The binder covers a largely helical patch on an anti-sigma B factor antagonist from Mucilaginibacter. Leucine, valine and isoleucine side chains give this surface a greasy character, with serines, lysines and an arginine alongside. Everything said here about structures and binding comes from computation, not measurement.

The target sequence: MSKLLEITEEQNVPIARILVQEANLSHAGQLKDELIAALDHYRNSVLVDFSDVNYVDSSFLGALVSSLKYAVAGKLDVAVLNPNKDISDLFALIRLDKVFKIYPNKEEALTKYRK

The starting design, a 67-residue minibinder: GEEEKLKKLKEKISDKAENPEEFDPEGLRKLFVEYVDLLIKIDPDGVIDAVEAFLKALEKYDKELNQ

This is the structural model for those sequences.
């Protein structure tokens, strides 16, 4: 299976770009596996880039929340970058904006997470 | 008080999530939002677990998201 996340580092912060436009239950297990591996490898918070994502389902969002729980247990974070309007509205509708830090661009996120 | 209200909301959410013949995801979402807004004030450490549980319940209700 091809990687779901393309991970780059900027200012020593890993940024994981989701490579699919429709992120659903078929990607949920892979998302969790790759995010946990990134948290373990970089030993740092991970910024998840939604730039290409047009659609998510509850299974994918559940995997994202599970990955955040893992990160928090290790004193780290998982943040969300670049959600489009539909994704942002969905996050607000179900209070994911109370769970995740969400940034409209990586520059704002990097000011909080770089070191 | 607010703790009793929180407990009652949690019970209502559980009842709706376990009753599949009453397909009502909007009703479930409304209860969840009320629950989380109160939980943030009373026990913010529990919010992530509550959201996770809600997403599992929503998966049962929202078949368009299960593609």
């Amino acid at each position: 299976m091809s990687k779901l996340l393309e991970i780059t580092e900027e200012q020593n912060v890993p940024i994981a770009r989701i490579l699919v436009q429709e992120a659903n239950l078929s990607h949920a297990g892979q998302l969790k596996d790759e995010l946990i591996a990134a948290l373990d490898h970089y030993r740092n918070s991970v910024l998840v880039d939604f730039s290409d994502v047009n659609y998510v389902d509850s299974s994918f969002l559940g995997a994202l929340v599970s990955s955040l729980k893992y990160a928090v247990a290790g004193k780290l974070d998982v943040a969300v970058l670049n959600p489009n309007k539909d994704i942002s509205d969905l996050f607000a509708l179900i209070r994911l904006d109370k769970v995740f830090k969400i940034y409209p661009n990586k520059e704002e996120a990097l000011t909080k997470y770089r070191k | 008080g607010e703790e009793e209200k929180l407990k009652k909301l949690k019970e209502k959410i559980s009842d709706k999530a376990e009753n599949p013949e009453e397909f009502d995801p909007e009703g479930l979402r409304k209860l969840f939002v009320e629950y989380v807004d109160l939980l943030i004030k009373i026990d913010p450490d529990g919010v992530i677990d509550a959201v996770e549980a809600f997403l599992k319940a929503l998966e049962k209700y929202d078949k368009e998201l299960n593609q």

The binder's second helix lies along the target's Leu93 to Lys98, while its third covers Ser58 to Lys69 and reaches Val99. Every replacement is made in the binder, and each variant is compared with the parent sequence, the best design up to that point.

Does D37G/V51I/Q67N move predicted binding up, down or not at all? Asp37 forms a salt bridge with the target's Arg95, Val51 rests on its Val99, and Gln67 has no regular partner. Down. The variant cannot be placed reliably. Losing the salt bridge is a plausible cause, but the replacements cannot be judged separately.

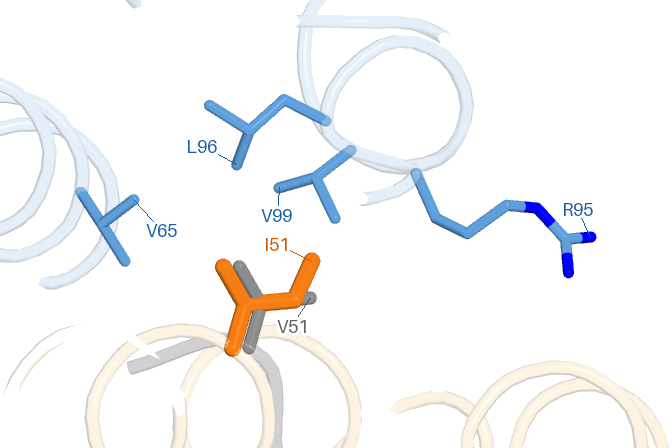
V51I near the target's Val65, Leu96 and Val99, with the old side chain gray, the new one orange and target residues blue. Here and below, any dashes link polar atoms that lie close in one sampled model; the description keeps to bonds found in a majority of the models.

True or false: F54E/L55M/Q67S is predicted to outperform the parent sequence? Phe54 touches the target's Ile94, Leu55 covers its Ser58, Leu61, Gly62 and Val65, and Gln67 has no lasting contact. False, it is predicted to underperform, with no clear binding mode. A charged glutamate may be unwelcome beside the greasy Ile94.

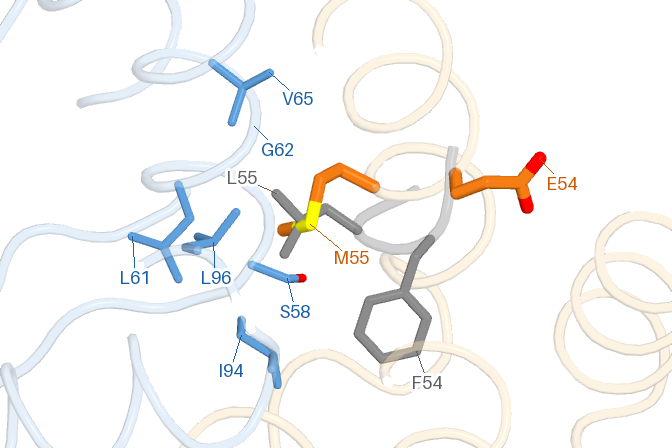
L55M/F54E with the target's Leu61, Val65 and Ile94.

Which is predicted to bind more strongly, I48Y or the parent sequence? Ile48 lies against the target's Leu68 and Lys69. Neither; they look equivalent, and the parent stays. Tyrosine keeps those partners and adds the target's Val72 and Val99, but binder residues 29, 51 and 52 each lose a contact, perhaps cancelling the gain.

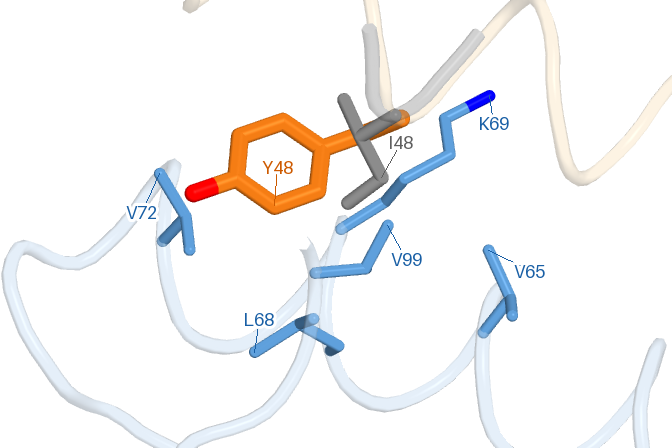
I48Y with the target's Leu68, Lys69, Val72 and Val99.

Is V51L predicted to strengthen or weaken binding? Val51 touches only the target's Val99. It is predicted to strengthen it greatly, and becomes the parent sequence. Leu51 reaches the target's Leu96 too, and the binder's Val47 and Ile48 now meet Val99, although Glu52 slips off the target's Val65. The longer side chain probably fills a hydrophobic space that valine leaves open.

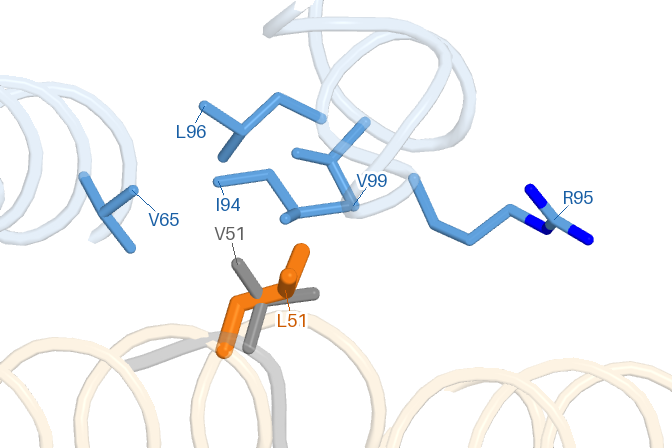
V51L with the target's Leu96 and Val99.

Up, down or flat: what does D37G alone do to predicted binding? Asp37 pairs with the target's Arg95. Sharply down, with no trustworthy model of the complex. Glycine removes the charge pair and also tends to loosen helices, so both effects may contribute.

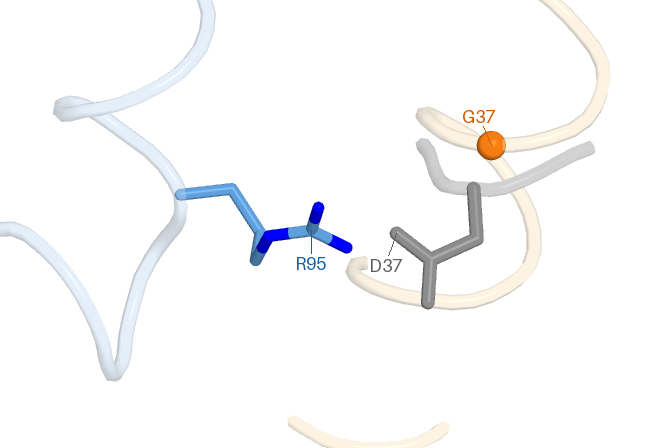
D37G beside the target's Arg95.

Would E52H beat the parent sequence in predicted binding, true or false? Glu52 hydrogen-bonds to the target's Ser66 and forms a salt bridge with its Lys69. False, it falls far behind. Histidine keeps the hydrogen bond and touches the target's Gly62 and Val65, but loses the salt bridge, suggesting that the negative charge matters more than extra packing.

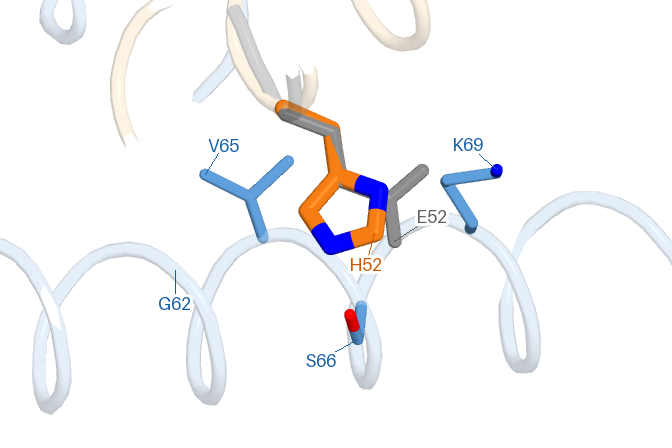
E52H with the target's Gly62, Val65, Ser66 and Lys69.

How does F32M/V36T/E52L rank against the parent sequence? Phe32 grazes the target's Ile94, Val36 leans on its Arg95, and Glu52 engages its Ser66 and Lys69. The parent is predicted to bind more strongly. Met32 has no regular partner, Thr36 still meets Arg95, and Leu52 trades its polar bonds for contact with the target's Gly62 and Val65. The missing salt bridge is again a suspect, though not isolated here.

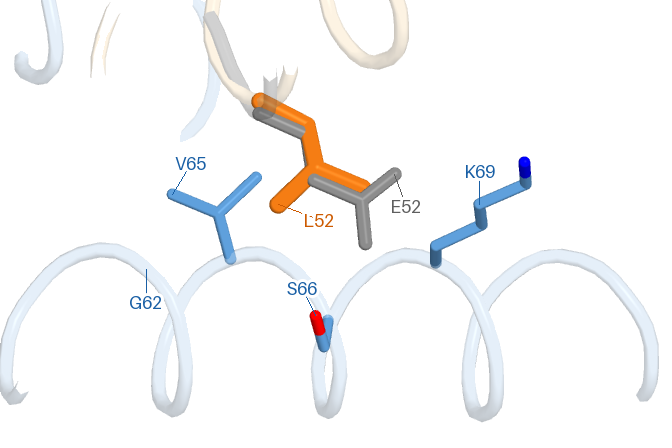
E52L with the target's Gly62, Val65, Ser66 and Lys69.

Should V47A strengthen or weaken modelled binding? Val47 sits against the target's Val99. It is predicted to weaken it. Alanine, probably too short, loses that contact. The binder's Arg29 also leaves the target's Ile94, while Asp37 gains packing against its Arg95.

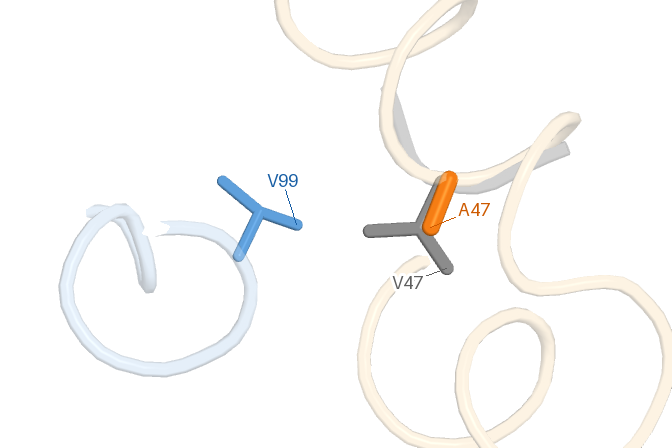
V47A beside the target's Val99.

Does L55N send predicted binding up or down, or leave it flat? Leu55 covers the target's Ser58, Leu61, Gly62 and Val65. Far down, and the binder's position becomes uncertain. Burying a polar amide on this mostly nonpolar surface probably costs hydrogen bonds to water without replacing them.

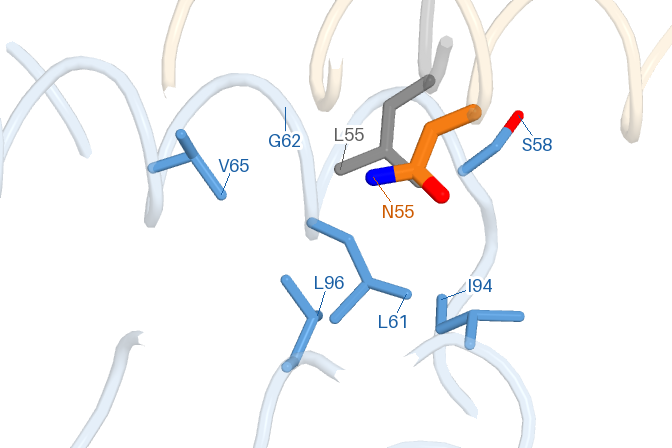
L55N with the target's Ser58, Leu61, Gly62 and Val65.

True or false: R29Q/F32T/L55F is expected to bind better than the parent sequence? Arg29 lies on the target's Leu93 and Ile94, Phe32 skims that Ile94, and Leu55 covers the patch around its Gly62. True, it is predicted to do better, and all three replacements carry forward. Phe55 keeps leucine's partners and adds the target's Ile94 and Leu96. Gln29 holds only Ile94, Thr32 makes no stable contact, and the binder's Ile48 and Glu59 let go of the target's Val99 and Ser59, respectively. A ring bridging both stretches of the site is an attractive explanation, but the credit belongs to the set.

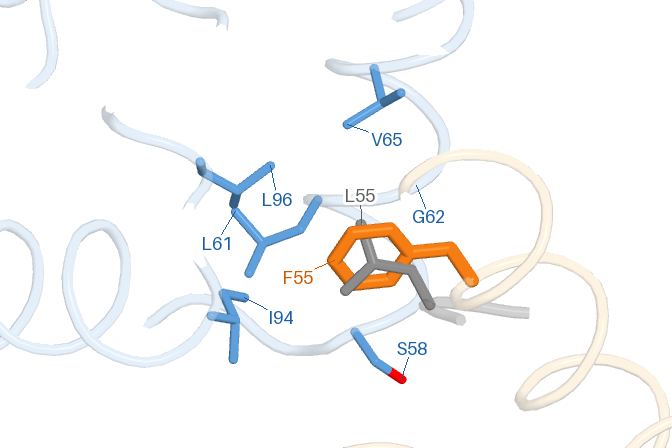
L55F with the target's Leu61, Gly62, Val65, Ile94 and Leu96.

Which has the stronger predicted binding, L51W/E52K/D62N or the new parent sequence? Leu51 nestles against the target's Leu96 and Val99, Glu52 pairs with its Lys69, and Asp62 brushes its Ser59. The parent, by a wide margin; the variant has no dependable placement. Tryptophan may be too bulky, and lysine could repel Lys69.

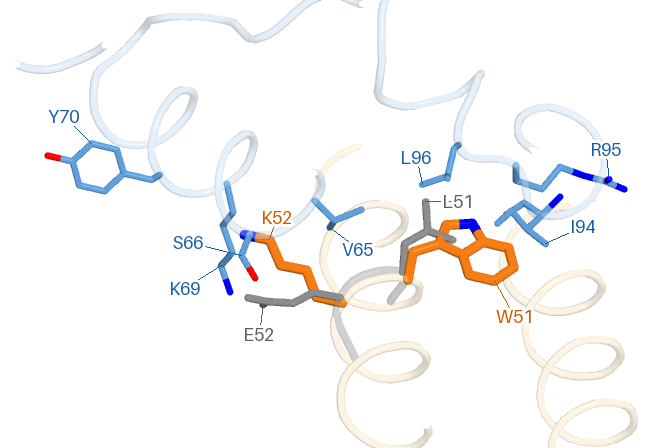
L51W/E52K overlaid on the parent's pose, near the target's Val65, Lys69 and Leu96.

Is Q29L/V47Y/F55N predicted to tighten or loosen binding? Gln29 touches the target's Ile94, Val47 its Val99, and Phe55 the surface from Ser58 across to Leu96. It is predicted to loosen it greatly, leaving the complex ill-defined. Asparagine at 55 was costly by itself earlier, making it the likeliest cause.

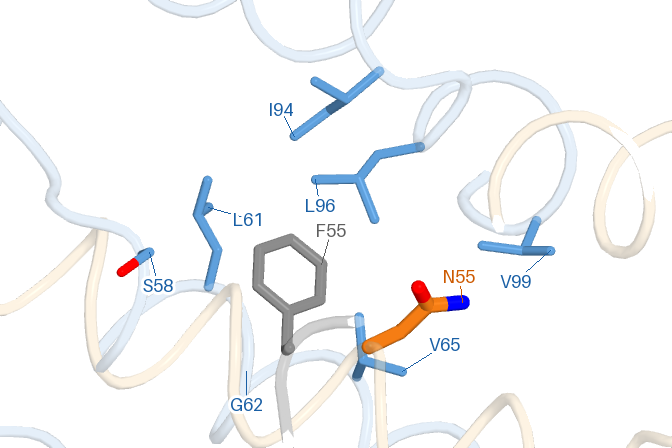
F55N overlaid on the parent's pose, near the target's Leu61, Val65, Ile94 and Leu96.

Up, down or flat: where does V33I/I48F/E52F take predicted binding? Val33 rests on the target's Arg95, Ile48 on its Leu68 and Lys69, and Glu52 pairs with that lysine. Steeply down. Ile33 only grazes the target's Leu93 and Arg95, Phe48 adds its Val65, and Phe52 lies on its Val65 and Ser66. The added hydrophobic contact apparently cannot make up for the lost charge pair.

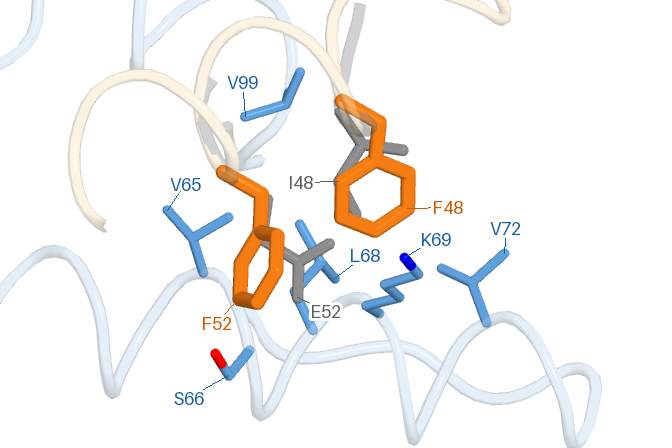
I48F/E52F with the target's Val65, Ser66, Leu68 and Lys69.

Is it true that D37T/D49W/L51I is predicted to outdo the parent sequence? Asp37 and Asp49 form salt bridges with the target's Arg95 and Lys69, respectively, and Leu51 contacts its Leu96 and Val99. No, it does far worse and yields no convincing complex. Removing both acids probably hurts, and isoleucine, branching nearer the backbone, may fit differently from leucine.

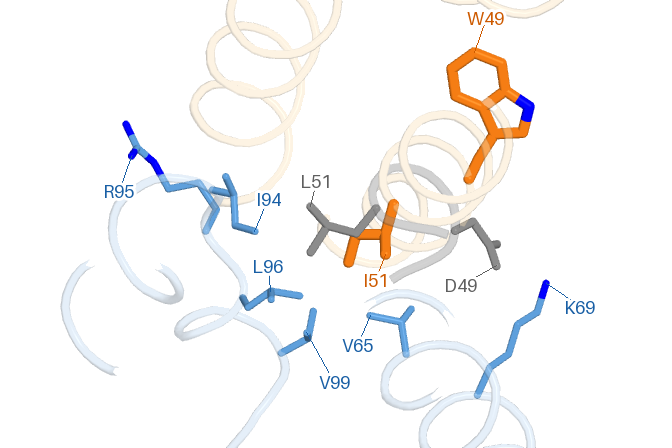
L51I/D49W overlaid on the parent's pose, near the target's Lys69, Leu96 and Val99.

Between V33F/L51M/F55W and the parent sequence, which is expected to bind more tightly? Val33 meets the target's Arg95, while Leu51 and Phe55 share its Leu96 and cover the nonpolar surface around it. The parent, by far, and the variant's placement is doubtful. All the new side chains are hydrophobic, so size or shape may be the problem.

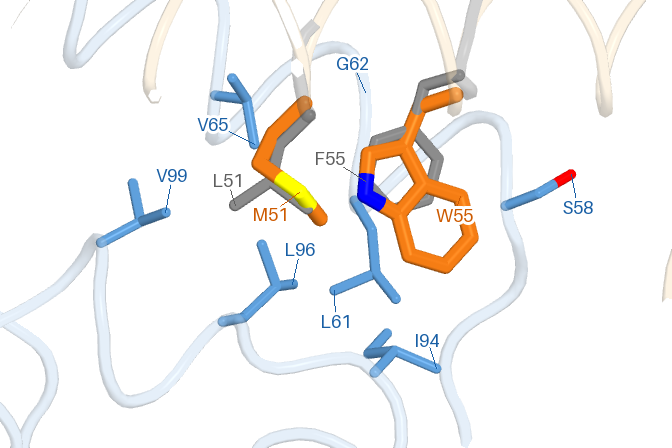
F55W/L51M with the target's Leu61, Val65, Leu96 and Val99.

Does Q29L/V33I/E52N strengthen or weaken predicted binding? Gln29 and Val33 touch the target's Ile94 and Arg95, and Glu52 pairs with its Lys69. It is predicted to weaken it severely, with no reliable arrangement of the two proteins. Neutral asparagine cannot form the salt bridge, which fits the other results at 52, though the accompanying replacements may contribute.

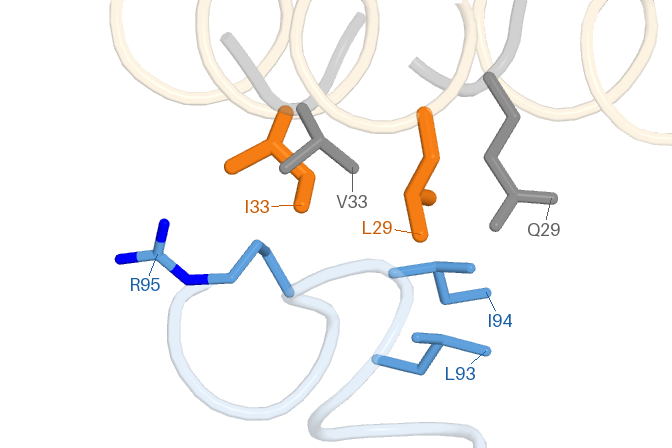
V33I/Q29L with the target's Leu93, Ile94 and Arg95.

Will predicted binding go up, down or stay flat with V36E? Val36 lies against the target's Arg95. Down a long way, without a credible pose to inspect. An acid near arginine sounds appealing, but valine may be supplying nonpolar packing against the arginine's stem, while the binder's Asp37 already answers its charge.

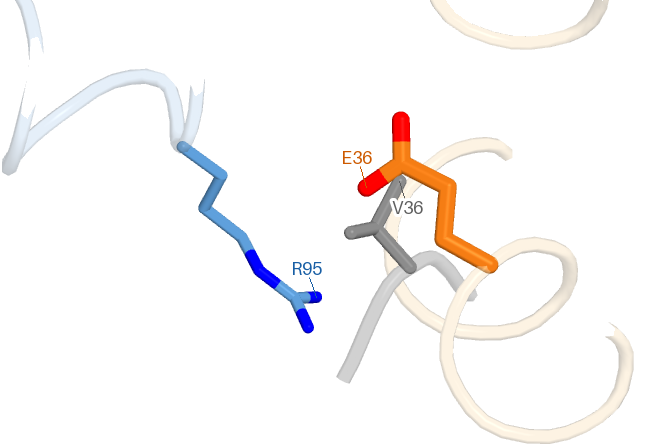
V36E beside the target's Arg95.

True or false: E59D is predicted to outperform the parent sequence? The binder's Glu59 currently has no consistent partner. False, the two tie, and the parent stays. Aspartate gains a hydrogen bond to the target's Ser59, but water probably competes for such a bond at the rim, leaving little net benefit.

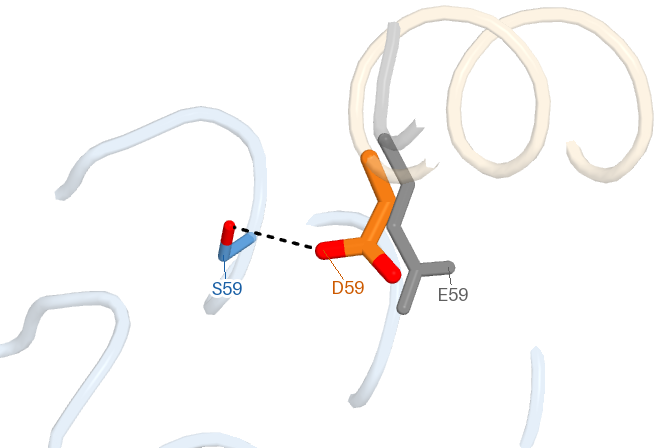
E59D beside the target's Ser59.

The best design overall carries R29Q/F32T/V51L/L55F. It is predicted to bind far better than the starting design, and its interface is modelled with confidence.

Its sequence: GEEEKLKKLKEKISDKAENPEEFDPEGLQKLTVEYVDLLIKIDPDGVIDALEAFFKALEKYDKELNQ

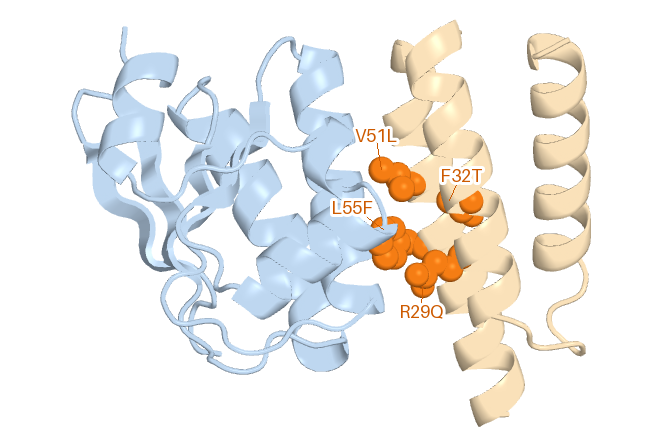
The final complex, with the target pale blue, the binder pale orange and side chains that differ from the start as orange spheres.

The predictions favor a well-fitted hydrophobic center flanked by acids. In the binder, leucine at 51 against the target's Leu96 and Val99 is the clearest single gain. Position 55 suits a nonpolar side chain over the target's Leu61, Gly62 and Val65, and the best design's phenylalanine extends to Ile94 and Leu96. Valine at 47 supports this center, while 48 tolerates either isoleucine or tyrosine.

On the flanks, the predictions favor Asp37 opposite the target's Arg95, with Val33 and Val36 packed alongside, and Glu52 opposite its Lys69. The binder's Asp49 pairs with that lysine too, though it is never tested alone. They argue against removing the acids at 37 or 52, adding one at 36, shrinking 47 or putting asparagine at 55. Tryptophan at 51 or 55 also looks risky, although it appears only alongside other replacements.